Biochemist: The target is a bacterial metallo-beta-lactamase domain-containing protein.

Target sequence: MGKTQHLRILQPHPGLYAYYDGRVPGYRFMEGDNWVDEGAIGLGIATYALVAGQSALVYDTSVSSEHGAAIRAHLEQMGVTEFTVIYSHWHLDHVAGTSAFADCEVIANARTAAHLADRREAIEAGTYHGLPEIKPLILPTQVFSGQFDMIFGDQRVTLIEANIHSDDATVLWLPERRILLAGDTVEDCVTYVDEPADFAAHLRDLDRLAALEPQFVLPDHGAPDILARGGYDPEVIRATQRYIRWLMGLEAAPEKCVTPLQEIIADDLATGILEWFAPYADIHAQNVQRTLELYGHD

Starting minibinder: KYRLRINDFDTNNQFSFDMDEEDFEEAYELLEDEDGDYEEEFDDDDGDFYFFAYVDGDRIMIIVFDADDDPEATFTFER

Predicted complex (target, then binder):
Amino acid sequence: MGKTQHLRILQPHPGLYAYYDGRVPGYRFMEGDNWVDEGAIGLGIATYALVAGQSALVYDTSVSSEHGAAIRAHLEQMGVTEFTVIYSHWHLDHVAGTSAFADCEVIANARTAAHLADRREAIEAGTYHGLPEIKPLILPTQVFSGQFDMIFGDQRVTLIEANIHSDDATVLWLPERRILLAGDTVEDCVTYVDEPADFAAHLRDLDRLAALEPQFVLPDHGAPDILARGGYDPEVIRATQRYIRWLMGLEAAPEKCVTPLQEIIADDLATGILEWFAPYADIHAQNVQRTLELYGHD
Amino acid sequence: KYRLRINDFDTNNQFSFDMDEEDFEEAYELLEDEDGDYEEEFDDDDGDFYFFAYVDGDRIMIIVFDADDDPEATFTFER
């Protein structure tokens, strides 16, 4: 109970649930430095489940085995007996709860599977990004590359690989409902950029996501009130591109690195495409540092 | 009972074969000695490759990448 005491169950759309934790002032997941407080619930995190009859697709499993167990328990109360887990990417806050689904199939793209396999020992020992450990780390049982199409209930579901945030993203596309589960490929306020050398790939893949013409975009890191209302306006994809282009501009104008994030994204805040959340200034600072290092300016 | 599935990403073809129990159990024990995972690079006349191999329950997964870091195939061994 204690580790999930602030977990909220939202229903952005009929049959689509969001399991949101974080943004609770004064609350700590655990004592001391830890990746859950610093990079997951501190920013706020949602993971999702799509339900059809007695089956669920579970898109990410949140930050702990307790979170995974709570997600599974909620779905079981609704009559679900068959679960398939889908990883959006390999980062810890998306896979840590999968031990609660260890008897279930886990789908991921090949790059996600490779990242997890490569780091399994360190993640299980709590030496990759520190504590808490994730043990057992559940590796994918089904692996795809590029795109994977499936029928879930009476709906089409398309898993699409993208190089945004990290090189191994998988987004979940519901074409009949025009709902995009975006993982970390977009984030409110800004997406973390793991490898700035990939900026061009990020921009191309954001164009591919925009070309799907989603009506709703649901990131794993966003504002809980926006997610509860059904998700973000698809212009959030273009806001992400504007931010990445701003980072790229530091090649020619590195002195702009001191610009506060709130000013950089001011237009998107003013239109309500993004909602200000001050801890994202730290994510921005990390993106700036990595970008200046790429361009040789520090 | 013991099966090998191959998913070839270049052709989107899948193949399935029966597998000897002894071969499966030998590979499984090797991977358990490596804490349930394994990574190796190899080359042949057609180029350089590397793979990640791991165990998950009654399943062995192998994911092969080419020299350009593009995924080539998966091999799934099941008991």

Structural biologist: All structures and binding effects here are computed predictions, not measurements.

Biochemist: What do the binder swaps N7H and R59K do?

Structural biologist: Predicted affinity holds steady, so the starting design remains the reference. Binder position 7 only grazes the target's V143 either way. On strand 5, lysine keeps arginine's salt bridge to target E105 and hydrogen bond to the T141 backbone, and also rests against T141. Either long, positive side chain seems to serve.

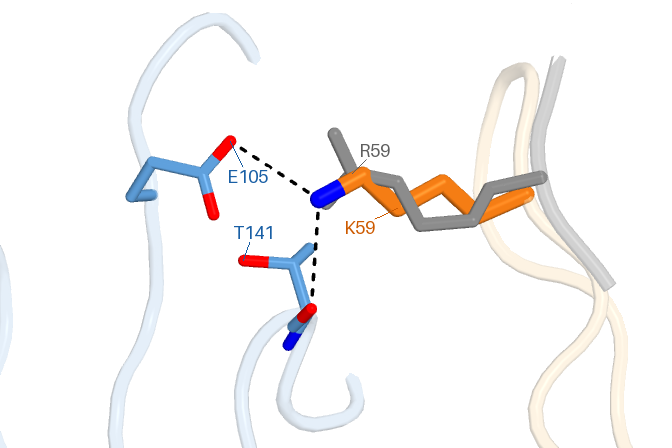
R59K beside target E105 and T141, with the old side chain gray, the new one orange and target residues blue. Here and below, any dashes link polar atoms that lie close in one sampled model; some don't hold up in repeat predictions, and the text doesn't count them.

Biochemist: How about F9I with Y54F?

Structural biologist: Predicted affinity decreases sharply, and both are dropped. The binder's loop residue F9 lies against target V143, F144 and S145, while Y54, on strand 4, contacts target A117 and L139 and hydrogen-bonds to the P140 backbone. The swaps remove an aromatic ring and a hydroxyl. Either loss could matter, but the variant cannot be placed reliably on the target.

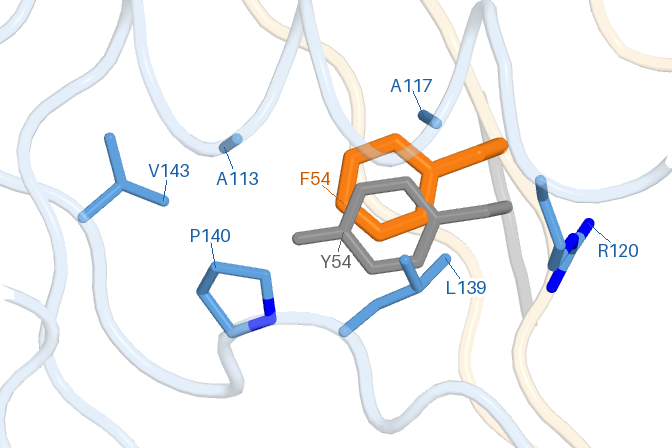
Y54F with target A117, L139, P140 and neighbors.

Biochemist: And D56Q, on strand 4?

Structural biologist: Predicted affinity increases, making this the reference. Aspartate hardly reaches target L139 and T141. Glutamine nestles against I138, L139 and T141 and hydrogen-bonds to R120 and the L139 backbone. Its extra length probably helps, and its amide can donate hydrogen bonds as well as accept them.

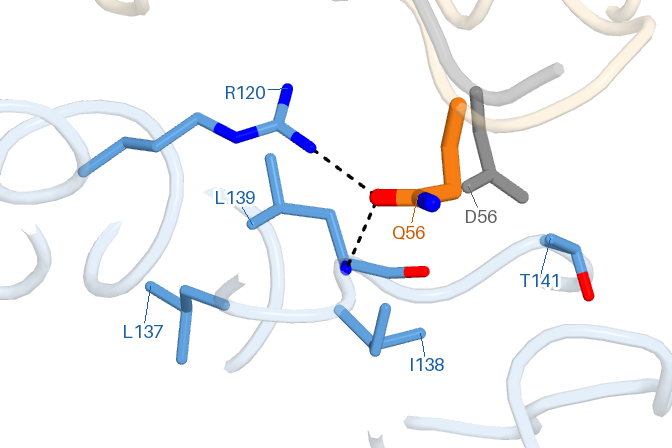
D56Q among target R120, I138, L139 and T141.

Biochemist: What happens with F52W on the same strand?

Structural biologist: There is no real change in predicted affinity, so F52 stays. Phenylalanine covers the target's helical A114 and D118. Tryptophan also reaches A117, apparently to no advantage.

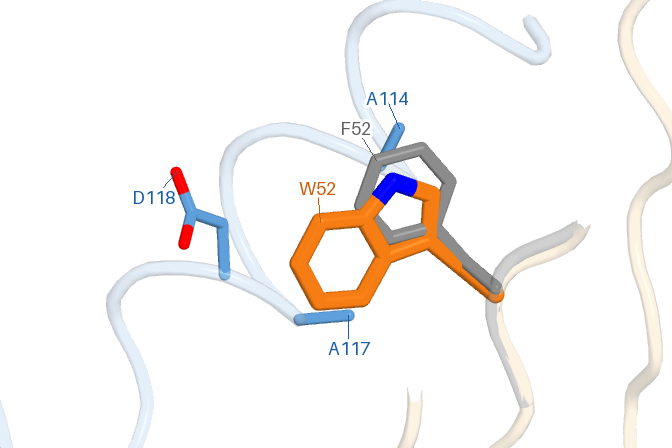
F52W facing target A114, A117 and D118.

Biochemist: What about D37V together with R59K?

Structural biologist: This step increases predicted affinity, and both swaps enter the reference. On strand 3, the binder's D37 sits against the target's D118, negative beside negative. Valine instead contacts target A117 and R120. K59 keeps its polar links and leans on target T141, as before. Relief of charge repulsion is a plausible explanation, though neither swap is tested alone.

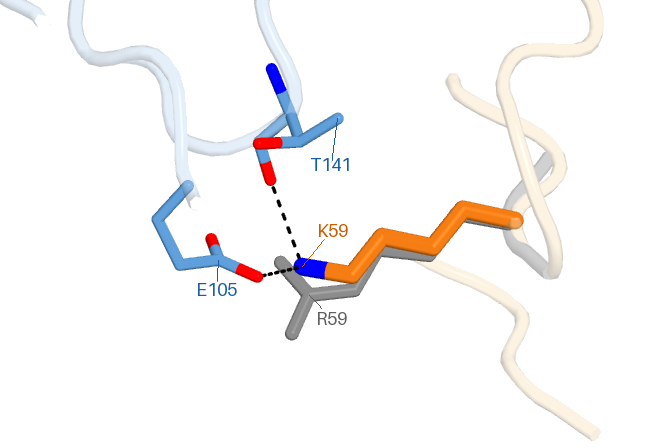
R59K next to target E105 and T141.

Biochemist: Suppose E39I, E40F and D66N come together?

Structural biologist: Predicted affinity is essentially unchanged, and none is kept. Isoleucine replaces another strand 3 acid near target D118 and touches that residue, without evident net benefit. Binder positions 40 and 66 make no lasting target contact before or after.

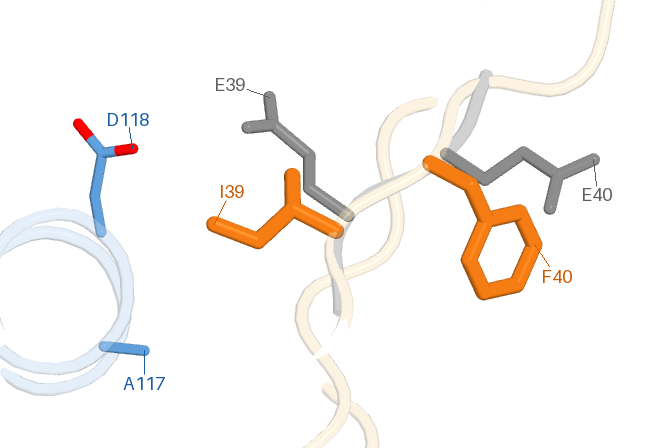
E39I and E40F, with target A117 and D118.

Biochemist: And E39I by itself?

Structural biologist: Alone, it decreases predicted affinity, so E39 stays. The like-charge pairing with target D118 goes, but isoleucine finds no stable contact. Binder V37 loses target A117 and R120, and binder Y54 loses its packing against P140. Meanwhile, binder D35 gains contact with target D118 and hydrogen bonds to the R120 and E121 backbones. This rearrangement may cost more than removing the charge saves, though the contacts don't explain why the previous combination escapes the penalty.

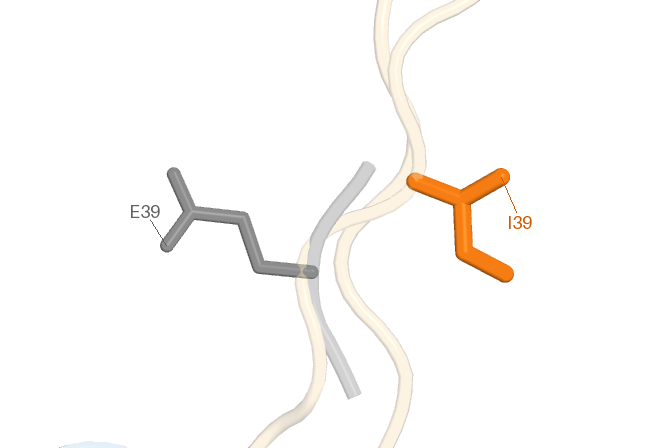
E39I, with the old binder laid onto the new pose and no target residue close enough to draw.

Biochemist: What does N13E do on strand 2?

Structural biologist: It leaves predicted affinity about level and is not adopted. Neither side chain engages the target consistently.

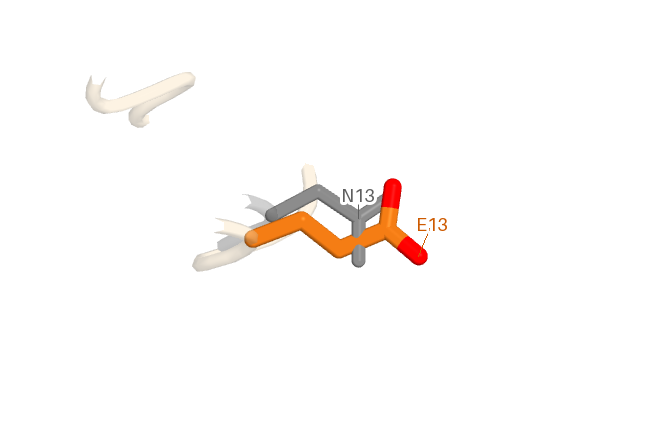
N13E, with no target residue near enough to show.

Biochemist: How do D35N, Y38M and F52V fare?

Structural biologist: Predicted affinity increases, and the reference takes all three. Asparagine removes a negative loop charge near target E121, which it merely brushes. Binder position 38 has no persistent contact either way. The smaller V52 keeps target A114 but gives up A117 and D118. Elsewhere, binder Y54 gains target A113, and binder M61 gains target V143. Less repulsion or a closer fit could be responsible, but no single swap can be credited.

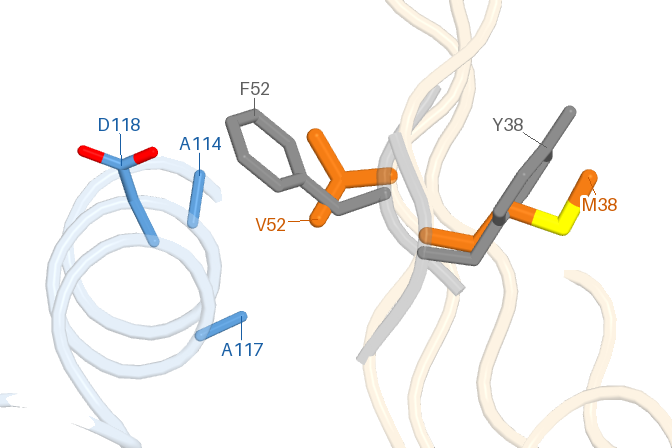
F52V and Y38M, with target A114, A117 and D118.

Biochemist: What comes of F15D, F17Y and T74S?

Structural biologist: Little changes in predicted affinity, and the reference stands. Binder positions 15 and 17 have no regular target partners, old or new. On strand 6, serine lacks threonine's methyl and only skims target V143, while binder I63 picks up target A110.

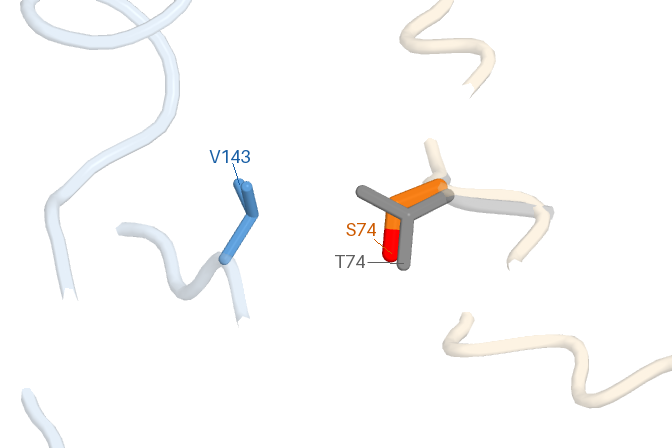
T74S beside target V143.

Biochemist: And K59Y with M61G, both on strand 5?

Structural biologist: The pair decreases predicted affinity and is discarded. Tyrosine still touches target T141 but loses the backbone hydrogen bond and the E105 salt bridge. Glycine gives up methionine's contacts with target T141 and V143, and binder I63 trades V143 for A110. Lost charge pairing, lost packing or a more flexible strand could each contribute.

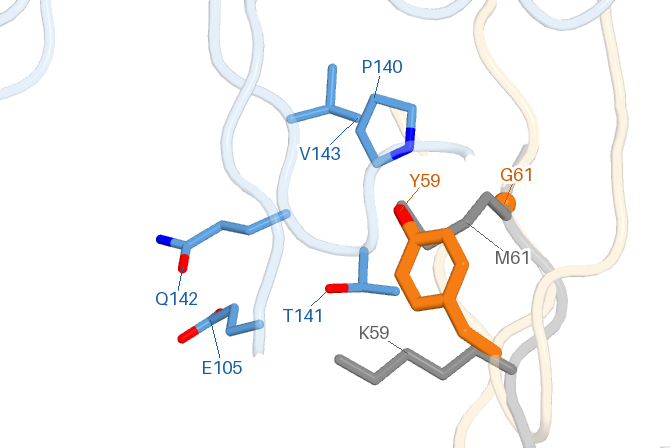
K59Y and M61G with target E105 and P140 through V143.

Biochemist: What about V55A and M61Q?

Structural biologist: Predicted affinity stays about the same, and neither carries forward. Glutamine only lightly touches target P140 through V143. Binder positions 55 and 56 lose their hydrogen bonds to target R120, V37 loses contact with it, and Y54 leaves target A113. Binder N35 gains a backbone hydrogen bond to R120, which may partly compensate. Methionine at 61 appears replaceable, at least in this pairing.

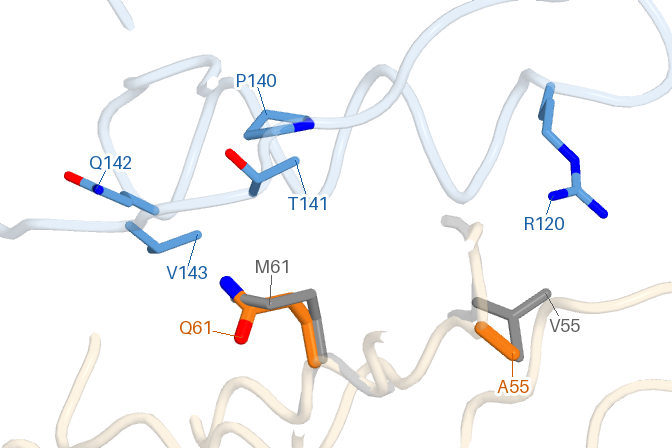
M61Q and V55A with target R120 and P140 through V143.

Biochemist: How does V37T with D69N compare?

Structural biologist: It roughly matches the reference in predicted affinity and does not replace it. Threonine, shaped like valine, retains target A117 and R120. The binder's loop residue 69 hydrogen-bonds to target R111 through the backbone, which probably explains why that link survives.

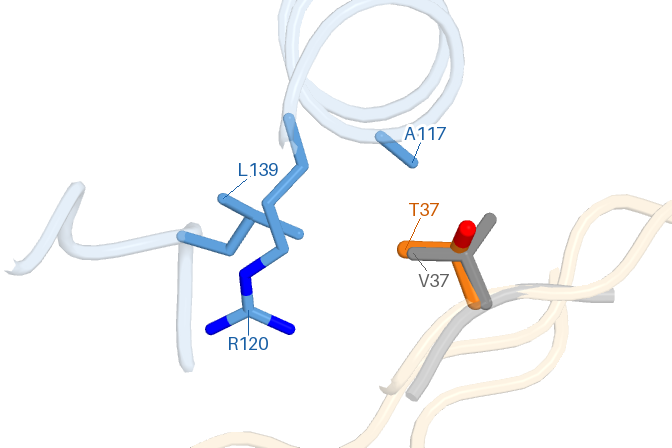
V37T near target A117, R120 and L139.

Biochemist: And T74S alone?

Structural biologist: Predicted affinity hardly moves, so T74 remains. Contact with target V143 again thins, suggesting that the methyl contributes little.

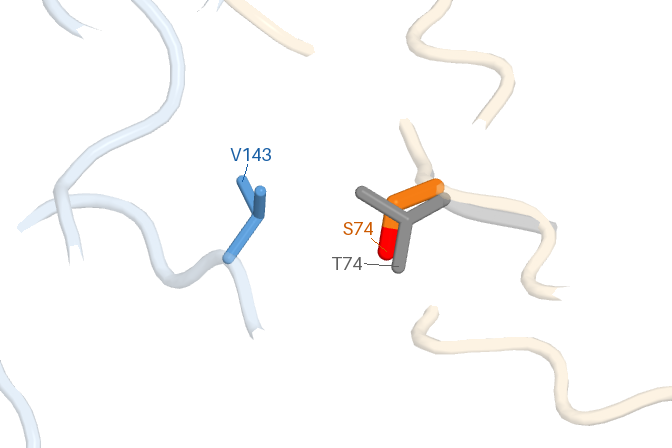
T74S and the target's V143.

Biochemist: What does Y54K do?

Structural biologist: It causes a large decrease in predicted affinity and is rejected. In the reference, tyrosine lies against target A113, A117, L139 and P140 and hydrogen-bonds to the P140 backbone. A flexible, charged lysine probably suits that nonpolar pocket poorly. No dependable binding arrangement emerges, so its own contacts are unknown.

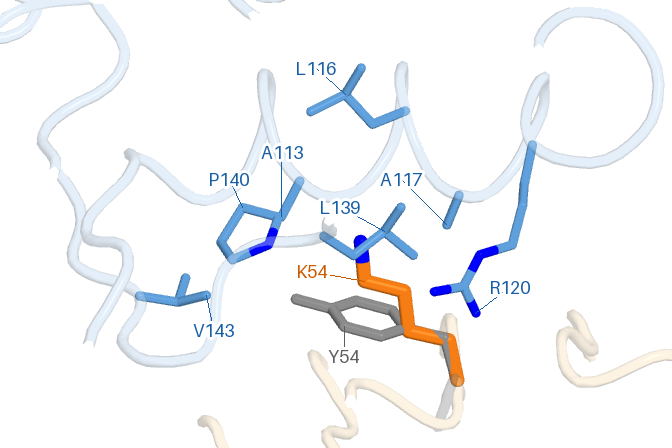
Y54K laid onto the earlier design's pose, among target A113, A117, L139 and P140.

Biochemist: What about Q56A, I63W and P71Q?

Structural biologist: Predicted affinity decreases steeply, so the reference is retained. Alanine cannot form Q56's side-chain hydrogen bonds. Tryptophan adds bulk where binder I63 meets target V143, and glutamine replaces a rigid loop proline lying against target A110 and S145. The variant's placement is too uncertain to show new contacts, and any of the three could be responsible.

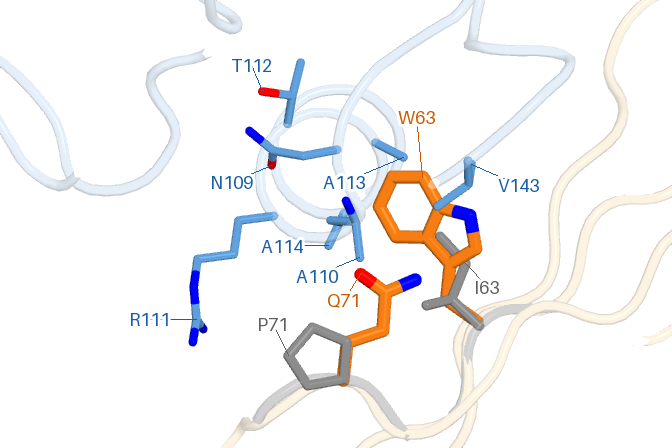
I63W and P71Q laid onto the earlier design's pose, with target N109 through A114 and V143.

Biochemist: And K59R with E78S?

Structural biologist: Predicted affinity is much the same, and neither is kept. Arginine preserves lysine's links to target E105 and T141, though binder Q56 slips off T141. Position 78, on strand 6, has no settled target contact in either form.

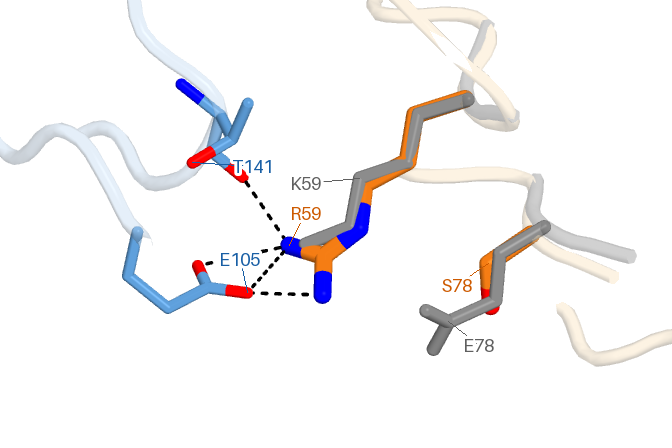
K59R and E78S, with target E105 and T141.

Biochemist: Which design comes out best overall?

Structural biologist: The one carrying D35N, D37V, Y38M, F52V, D56Q and R59K. Its predicted affinity is far above the start's, and its interface is modelled with confidence.

Final sequence: KYRLRINDFDTNNQFSFDMDEEDFEEAYELLEDENGVMEEEFDDDDGDFYFVAYVQGDKIMIIVFDADDDPEATFTFER

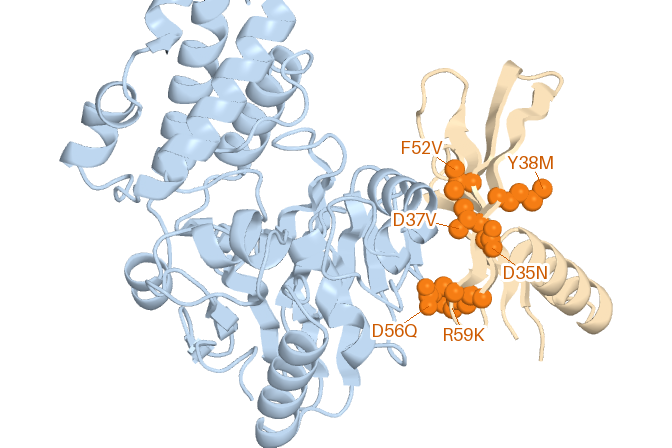
The final complex, with the target pale blue, the binder pale orange and side chains that differ from the start as orange spheres.

Biochemist: So what does this target want from a binder?

Structural biologist: The predictions favor tyrosine at binder position 54, in the nonpolar pocket beside target P140, and glutamine at 56, bridging target R120 and L139. Both positions have support from single swaps. At 59, lysine or arginine pairs with target E105. Uncharged residues at 35 and 37 appear to suit the target's acidic E121 and D118, with valine or threonine fitting at 37, and 52 needs no large ring.

The binder's F9, M61, I63, F65 and P71 supply nonpolar contacts around target A110, A114 and V143 through S145, and binder D70 pairs with target R111, though none is tested individually.

The predictions argue against lysine at 54 and, less specifically, against the combined swaps at 9 and 54, at 59 and 61, and at 56, 63 and 71. They also caution against removing every acid near target D118, since E39I alone decreases predicted affinity.